Target, acyl carrier protein from Micromonospora: MTDNTRWPPGFEALLRRYLTIDEGAELTPEMALAEHGLDSMATVSLLLDLESEYAVTIPDDRLMDFVTTDVGGLWKMLADAGATPSVARDGGGMSR

Starting minibinder: SEYERRRIAAMIKPFLKMMRSEEELKKFAEEIRDFLEEYVGEKERVSVRLRKEGGVYYLEMIFDGVLIVFRLTPLPNGGYDVEEVKEEEVEPQ

Computed backbone of the complex, before any changes:
Amino acid sequence: MTDNTRWPPGFEALLRRYLTIDEGAELTPEMALAEHGLDSMATVSLLLDLESEYAVTIPDDRLMDFVTTDVGGLWKMLADAGATPSVARDGGGMSR
Amino acid sequence: SEYERRRIAAMIKPFLKMMRSEEELKKFAEEIRDFLEEYVGEKERVSVRLRKEGGVYYLEMIFDGVLIVFRLTPLPNGGYDVEEVKEEEVEPQ
Repeated sequence: MTDNTRWPPGFEALLRRYLTIDEGAELTPEMALAEHGLDSMATVSLLLDLESEYAVTIPDDRLMDFVTTDVGGLWKMLADAGATPSVARDGGGMSR
Repeated sequence: SEYERRRIAAMIKPFLKMMRSEEELKKFAEEIRDFLEEYVGEKERVSVRLRKEGGVYYLEMIFDGVLIVFRLTPLPNGGYDVEEVKEEEVEPQ
């Protein structure tokens, strides 16, 4: 598994929908989710969206790590769960 | 769906474990209720109640036709041990 902290643009776009970040500010790997406007249930909503977007299921015993990590750690954990940088768009509630 | 219901319940547990007071538990219970009401779309089909018995708390959630109950046992260093102690259908589709 590569130890690359660079995430795909779709991941960043999704996070920006949830996080409170000044326009034009850089999303950095060290940003903690809780410190940027994400309450507990918003975090749950974000995680549900991420599982859907990347077609992964975060193991239950790793959920504590996901809710306490930073942006870089979040992507790494998703990638470890099987998320890929290439587009894994299944569209959520859309049928093909 | 049953999958989404189970994911929501699983994702709530880490936050319950990190709560540091009864006040925080009560606030989070309200946030859970608000979230579930949006998820289900029918307020009368959602119930979230925090109950205290003998030094432990029970978070009782009804949504999507299912009752899920977590038992919250205070830990000596703060926080809670969280255990799912009940899951049963209460309003079949």

Every structure and binding outcome described here is a computational prediction, not a measurement.

## Variant 1: M11W, M18Y, I32L

In the binder's first helix, Met11 lies against target Val44, Leu47, Leu48, Glu51 and Leu63, and Met18 touches target Met64. Ile32, in the second helix, only grazes target Met41. Predicted binding is much weaker, and the starting design remains the incumbent, the best so far.

Tyr18 keeps Met64 and Leu32 settles against Met41, but Trp11 loses Leu48 and Glu51. A rigid indole may fit less well than flexible methionine, though the substitutions are not tested separately.

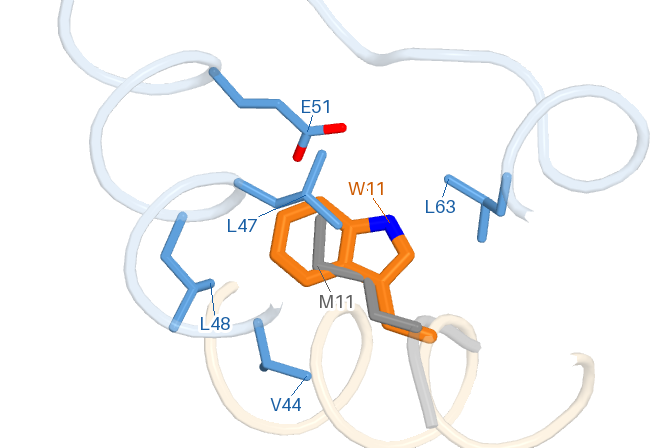
M11W beside target Val44, Leu47, Leu48, Glu51 and Leu63, with the old side chain gray, the new one orange and target residues blue. Only one of the repeated predictions is pictured each time, with dashes for its possible hydrogen bonds; the text goes by what most predictions agree on, which may be fewer bonds.

## Variant 2: F28R

Binder Phe28, in the second helix, rests against target Ser40 and Met41. The substitution is predicted to be neutral and is not kept.

Arg28 gives up that packing and hydrogen-bonds to Ser40, while binder Phe15 and Ile32 take up contact with Met41. These exchanges may roughly cancel.

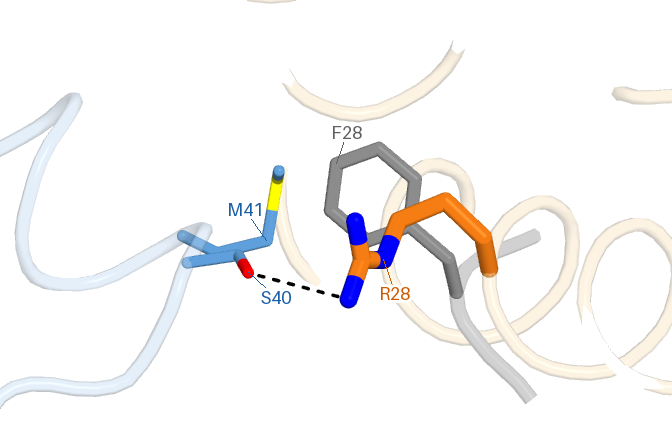
F28R with target Ser40 and Met41.

## Variant 3: I8M, F15H

Both positions are in the first helix, where Ile8 touches target Leu48 and Phe15 covers target Ser40, Thr43, Val44 and Val67. The modelled interaction gets stronger, and this variant becomes the incumbent.

His15 retains most of the ring contacts and adds hydrogen bonds to Thr43 and the Ser40 backbone. It releases Val44, which Met8 now reaches. A polar ring plausibly suits this partly polar patch, although either substitution could contribute.

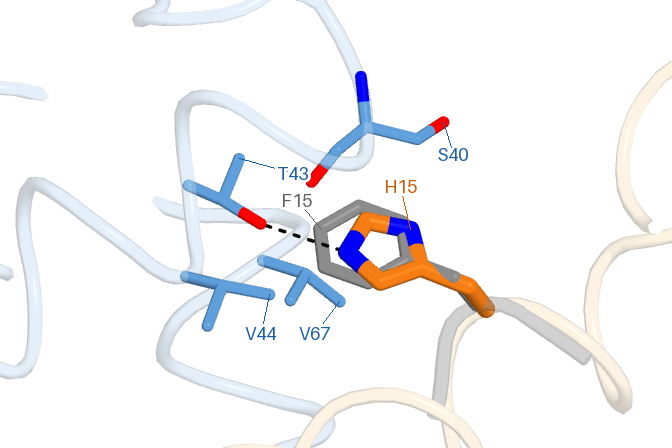
F15H with target Ser40, Thr43, Val44 and Val67.

## Variant 4: Y3F, R7Q, M18I

Near the start of the first helix, binder Tyr3 hydrogen-bonds to target Glu51 and Thr57. Arg7 forms salt bridges with target Glu51 and Asp60, hydrogen-bonds to the Ile58 backbone and leans on Leu47 and Leu48. Met18 touches target Met64 and Val67. The combination is predicted to be strongly deleterious and is discarded.

The binder cannot be placed reliably, so its new contacts are unknown. Removing both a hydroxyl and a positive charge may dismantle the polar network around Glu51.

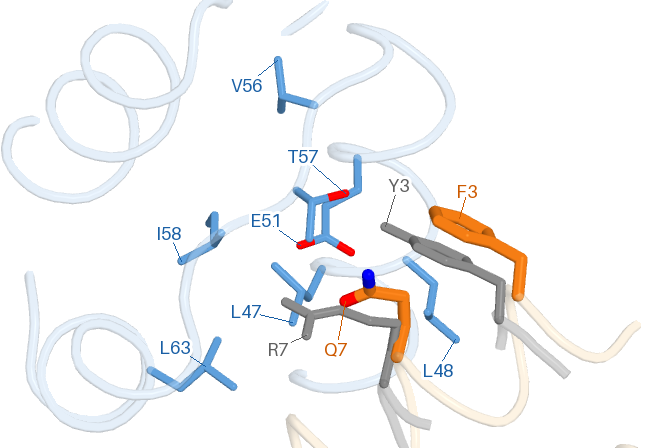
R7Q and Y3F near target Leu47, Leu48, Glu51, Thr57 and Ile58.

## Variant 5: Y3F

Made alone, this substitution removes only the hydroxyl through which binder Tyr3 bonds to target Glu51 and Thr57. Predicted binding is far weaker, so Tyr3 stays.

Phe3 merely rests against Thr57. The pose shifts, with binder Arg7 leaving target Leu47 and Leu48 and binder Arg6 pairing with target Asp60. The hydroxyl appears to hold this end of the helix in position, and its loss could by itself account for the previous result.

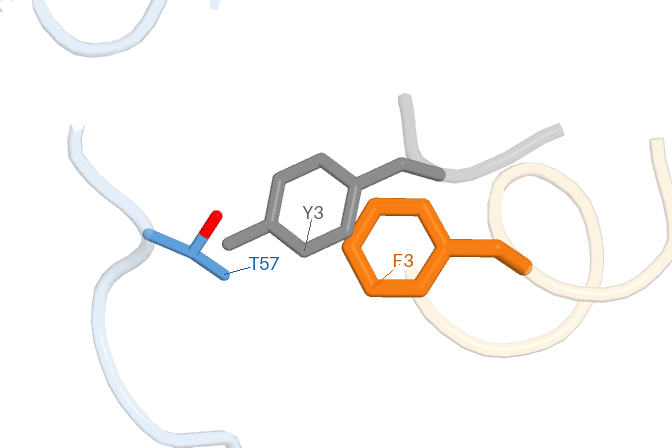
Y3F beside target Thr57, with the old binder superimposed on the new pose.

## Variant 6: A10K

Binder Ala10, in the first helix, has only marginal contact with target Asp60 and Leu63. The substitution is predicted to be deleterious and is dropped.

Lys10 forms a salt bridge with Asp60, but binder His15 loses its hydrogen bond to target Thr43. Asp60 already pairs with Arg7, so the added charge may bring too little to offset a disturbed fit.

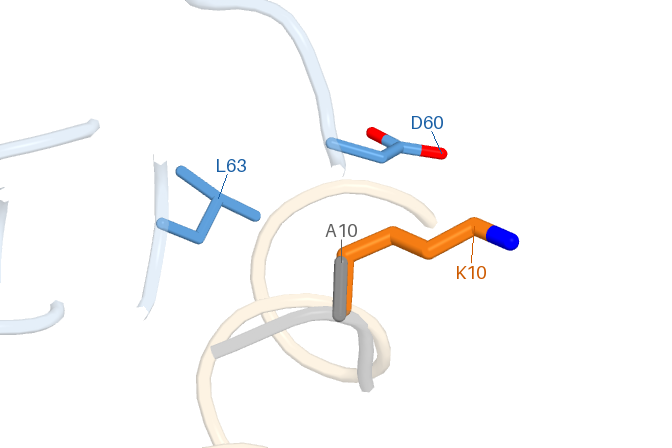
A10K with target Asp60 and Leu63.

## Variant 7: E4W, M11Q, F35R

Binder Glu4, early in the first helix, touches target Leu48. Met11 now sits among target Thr43, Val44, Leu47, Leu63, Phe66 and Val67, and Phe35 in the second helix covers target Met41 and Val44. The modelled interaction gets much weaker, leaving the incumbent in place.

Trp4 keeps Leu48. Gln11 gains a hydrogen bond to Glu51 but withdraws from Thr43, Phe66 and Val67, while Arg35 trades Val44 for Ala42. Putting polar groups against hydrophobic surface is a likely cost, though no single substitution can be blamed.

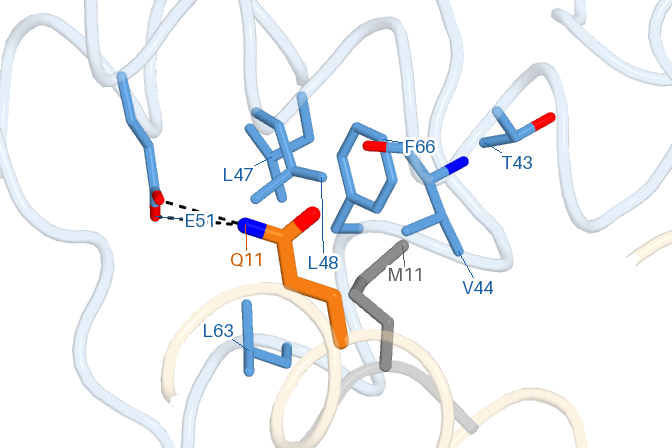
M11Q with target Thr43, Val44, Leu47, Leu48, Glu51, Leu63 and Phe66.

## Variant 8: E4L, M18N, F28M

Binder Glu4 contacts target Leu48, Met18 contacts Met64 and Val67, and Phe28 contacts Ser40 and Met41. Together, the substitutions are predicted to be strongly deleterious, and none is kept.

Neither Leu4 nor Asn18 holds a consistent contact, and Met28 only brushes its neighbours. Binder Tyr3 also loses its bond to target Glu51. Loosening several edges of the interface at once may unsettle the whole pose.

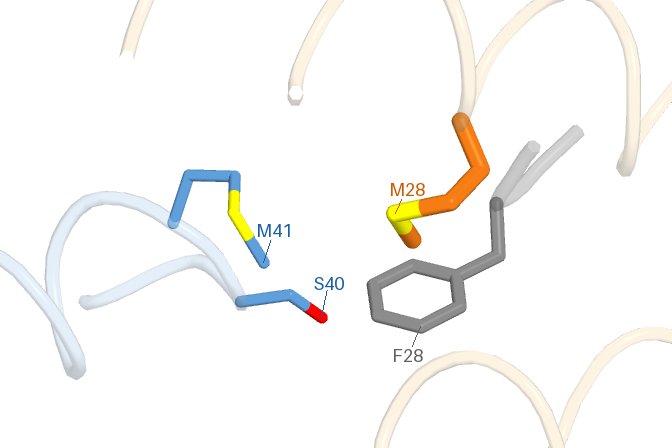
F28M with target Ser40 and Met41.

## Variant 9: M11F, P14V, K17R

Along the first helix, Met11 fills the target's hydrophobic patch, Pro14 meets target Leu63, Met64 and Val67, and Lys17 touches Met64. Predicted binding is much weaker, and the incumbent stands.

Phe11 loses Leu63, Val14 loses Val67, and Arg17 makes no lasting contact. Binder His15 also loses its hydrogen bonds to Thr43 and the Ser40 backbone. As with tryptophan, a ring at position 11 may fit poorly, but this variant cannot separate the effects.

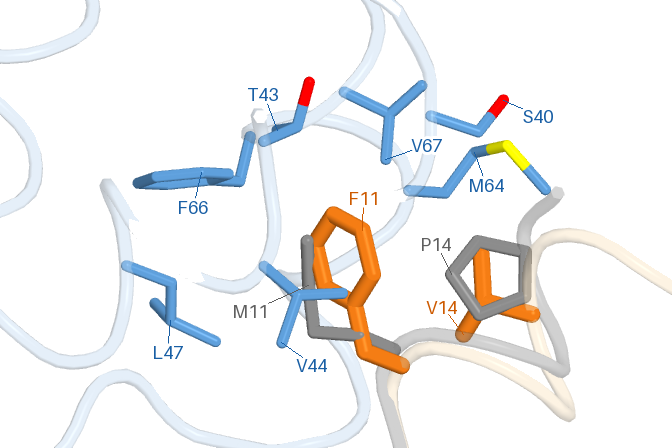
M11F and P14V with target Thr43, Val44, Leu47, Met64, Phe66 and Val67.

## Variant 10: M11L, H15Y

Binder Met11 spans the patch from target Thr43 to Val67, beside His15, which bonds to target Thr43 and the Ser40 backbone. The modelled interaction gets weaker, so both original residues stay.

Leu11 touches the same residues as methionine. Tyr15 keeps a bond to Thr43 but lacks the one to the Ser40 backbone, and binder Arg7 slips off target Leu47. The missing hydrogen bond or leucine's branched shape could be responsible.

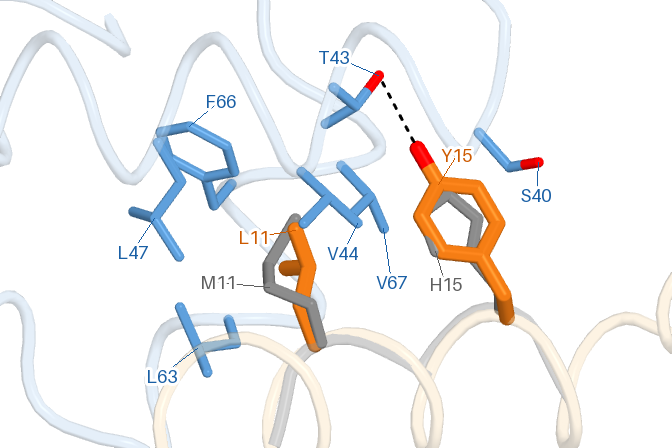
M11L and H15Y with target Ser40, Thr43, Val44, Leu47, Leu63, Phe66 and Val67.

## Variant 11: R7K, M8A, F28I

Binder Arg7 links target Glu51, Asp60 and the Ile58 backbone. Met8 covers target Val44 and Leu48, and Phe28 lies against Ser40 and Met41. The set is predicted to be strongly deleterious and is abandoned.

No dependable binding arrangement emerges. Lysine keeps the charge but probably cannot bridge partners as arginine's broad guanidinium group does, and alanine offers little hydrophobic surface. Their separate costs are unknown.

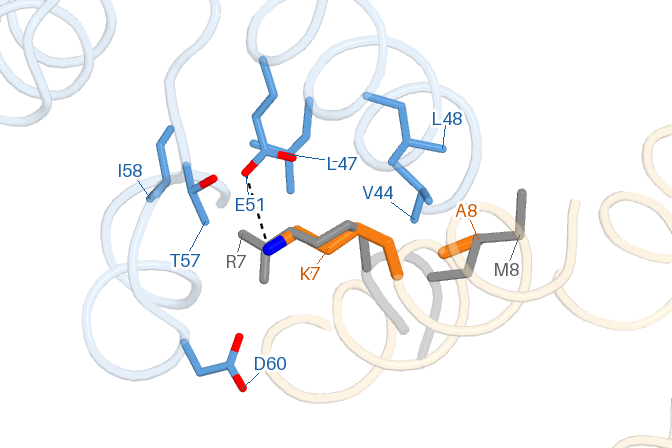
R7K and M8A near target Val44, Leu48, Glu51, Ile58 and Asp60.

## Variant 12: Y3L, M8V

Binder Tyr3 bonds to target Glu51 and Thr57, while Met8 reaches target Val44 and Leu48. With both replaced, predicted binding is far weaker, and the incumbent is retained.

Leu3 has no persistent partner, and the shorter Val8 reaches only Leu48. Binder Arg7 again leaves target Leu47 and Leu48. The resemblance to Y3F suggests that the missing hydroxyl matters here too.

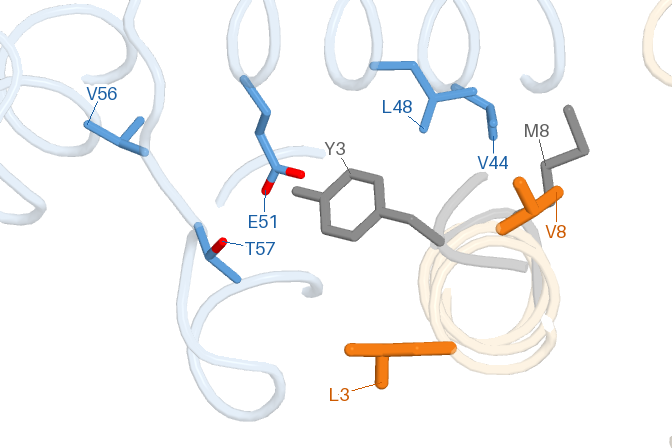
M8V and Y3L with target Val44, Leu48, Glu51 and Thr57.

## Variant 13: A10I, P14F

Binder Ala10 skims target Asp60 and Leu63, and Pro14, a helical turn away, touches Leu63, Met64 and Val67. The pair is predicted to be deleterious and is not carried forward.

Ile10 makes fuller contact with Asp60 and Leu63, but Phe14 loses Val67, and binder His15 loses its bonds to Thr43 and the Ser40 backbone. The added bulk may push the helix out of its preferred position.

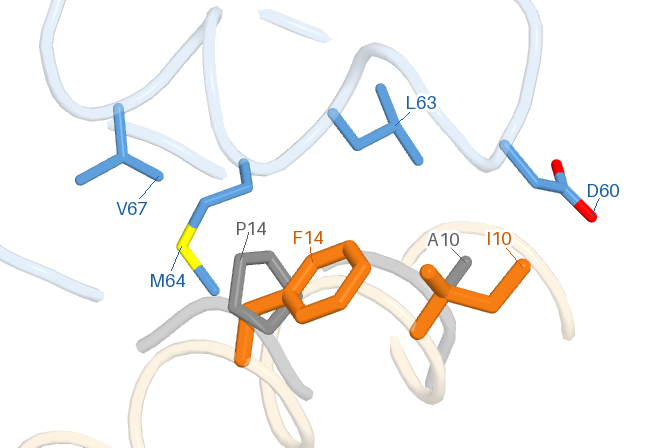
P14F and A10I with target Asp60, Leu63, Met64 and Val67.

## Variant 14: P14V

Binder Pro14, which faces target Leu63, Met64 and Val67, is now replaced on its own. Predicted binding is stronger, and Val14 joins the incumbent.

Valine touches the same residues and binder Lys17 loses target Met64, so the contacts do not explain the gain. Valine may help by restoring a backbone hydrogen-bond donor to the helix while staying compact. The loss in variant 9 therefore probably arose from M11F, K17R or the combination.

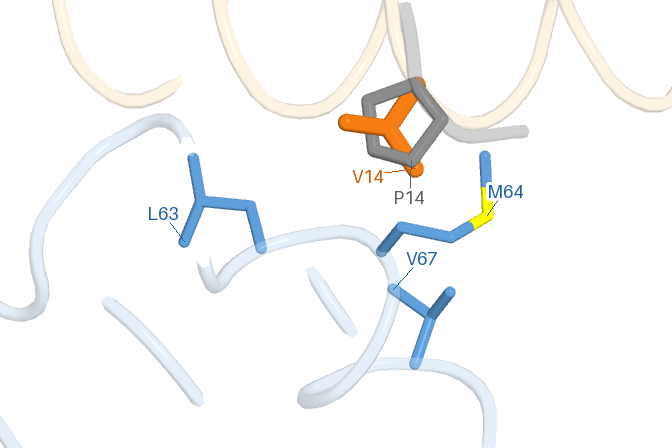
P14V with target Leu63, Met64 and Val67.

## Variant 15: M18K

Binder Met18 lies against target Met64 and Val67. The modelled interaction is essentially unchanged, and methionine stays.

Lys18 keeps Met64 but gives up Val67. Its long aliphatic stem may stand in for methionine, suggesting that this peripheral position can accommodate a charged tip.

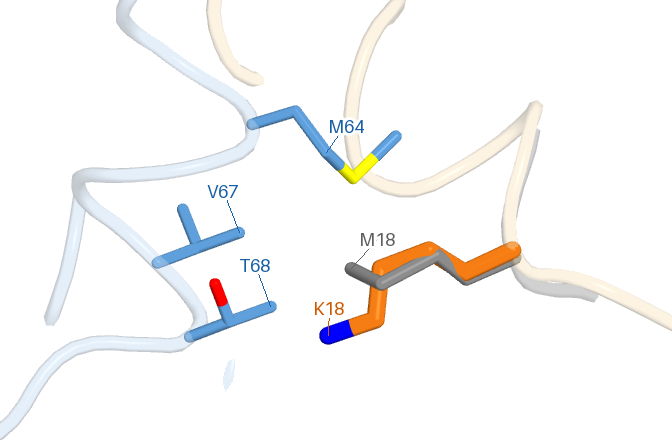
M18K with target Met64, Val67 and Thr68.

## Variant 16: E4R, M8I, I32V

Binder Glu4 touches target Leu48, Met8 touches Val44 and Leu48, and Ile32 sits at the fringe of Met41. The combination is predicted to be beneficial and becomes the incumbent.

Each new residue keeps its predecessor's contacts, leaving the gain without a clear structural cause. Arg4 may suit the acidic target better than glutamate, but it makes no salt bridge and is not tested alone. Position 8 returns to its starting isoleucine, which now reaches Val44 as well.

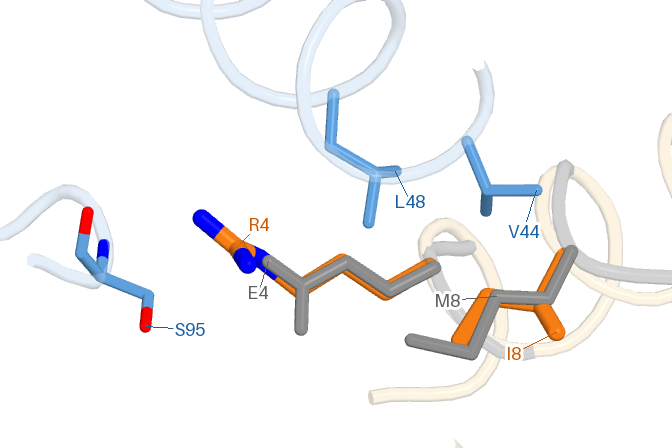
M8I and E4R with target Val44 and Leu48.

## Variant 17: F28K

Binder Phe28 still rests against target Ser40 and Met41. Predicted binding is about the same with lysine, so phenylalanine is retained.

Lys28 and binder Glu31 hydrogen-bond to Ser40, while binder His15 and Val32 pick up Met41. As with F28R, a polar bond and help from neighbours appear to compensate for the ring.

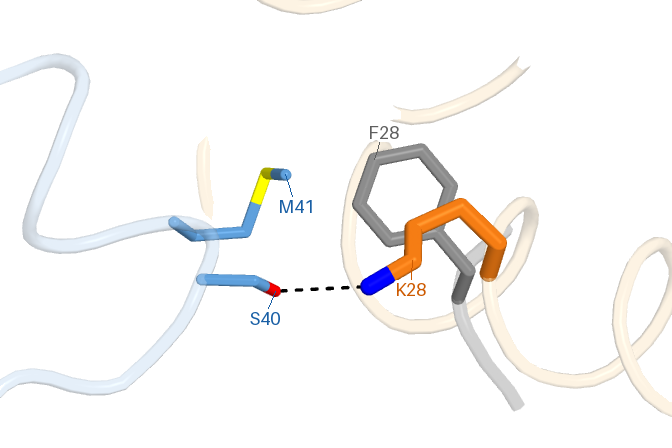
F28K with target Ser40 and Met41.

## Variant 18: R4H, M11I

Binder Arg4 touches target Leu48, and Met11 contacts target Thr43, Val44, Leu47, Leu63, Phe66 and Val67. The modelled interaction gets weaker, and neither substitution is kept.

His4 keeps Leu48, but Ile11 loses Thr43 and Val67, and binder Ile8 comes away from Leu48. Branched isoleucine may lack methionine's reach, although the reduced charge at position 4 could also contribute.

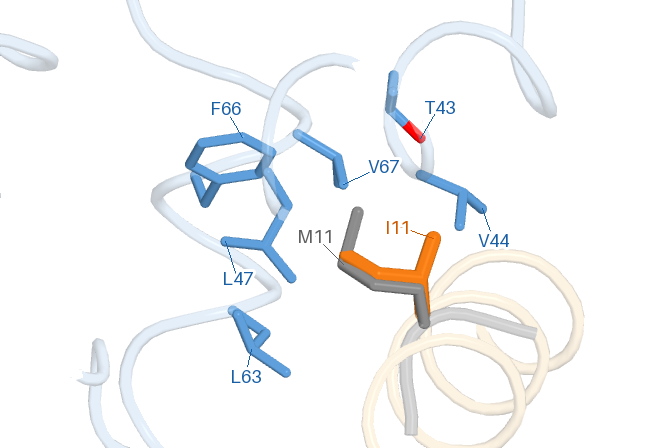
M11I with target Thr43, Val44, Leu47, Leu63, Phe66 and Val67.

## The resulting design

The best design overall is variant 16, which differs from the start by E4R, P14V, F15H and I32V. Its interface is modelled with confidence, and its predicted binding is much stronger than the starting design's.

Final sequence: SEYRRRRIAAMIKVHLKMMRSEEELKKFAEEVRDFLEEYVGEKERVSVRLRKEGGVYYLEMIFDGVLIVFRLTPLPNGGYDVEEVKEEEVEPQ

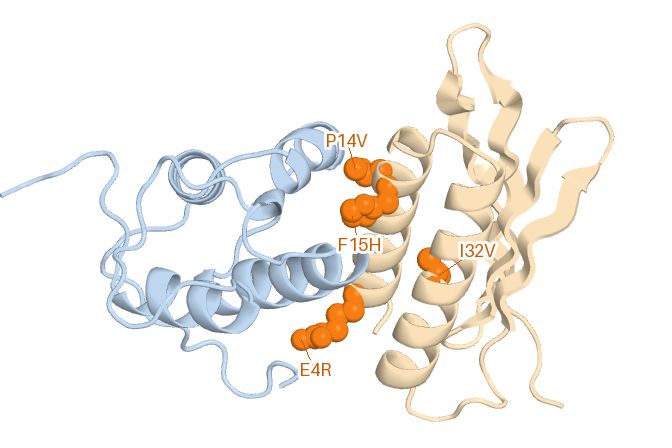
The final complex, with the target pale blue, the binder pale orange and side chains that differ from the start shown as orange spheres.

## What the predictions favor

The predictions favor a helix with a hydrophobic middle and polar anchors at either side. At one end, binder Tyr3 needs its hydroxyl for target Glu51 and Thr57, while Arg7 ties together Glu51, Asp60 and the Ile58 backbone. At the other, His15 offers a small polar ring to target Ser40 and Thr43. The evidence is direct for Tyr3, but comes from combined substitutions for Arg7 and His15.

Between them, flexible Met11 suits the target patch around Val44, Leu47, Leu63 and Phe66. Every variant replacing it fares worse, though each carries other changes. Position 8 appears to want isoleucine or methionine against target Val44 and Leu48, and position 14 favors compact valine over proline. From the second helix, Phe35 covers target Met41 and Val44. The periphery is more permissive, accepting lysine at 18, lysine or arginine at 28, and arginine at 4.

The predictions argue against enlarging Ala10, putting large rings at 11 or 14, or stripping several peripheral contacts at once. An added salt bridge or hydrophobic contact does not appear to pay when it disturbs the existing hydrogen bonds.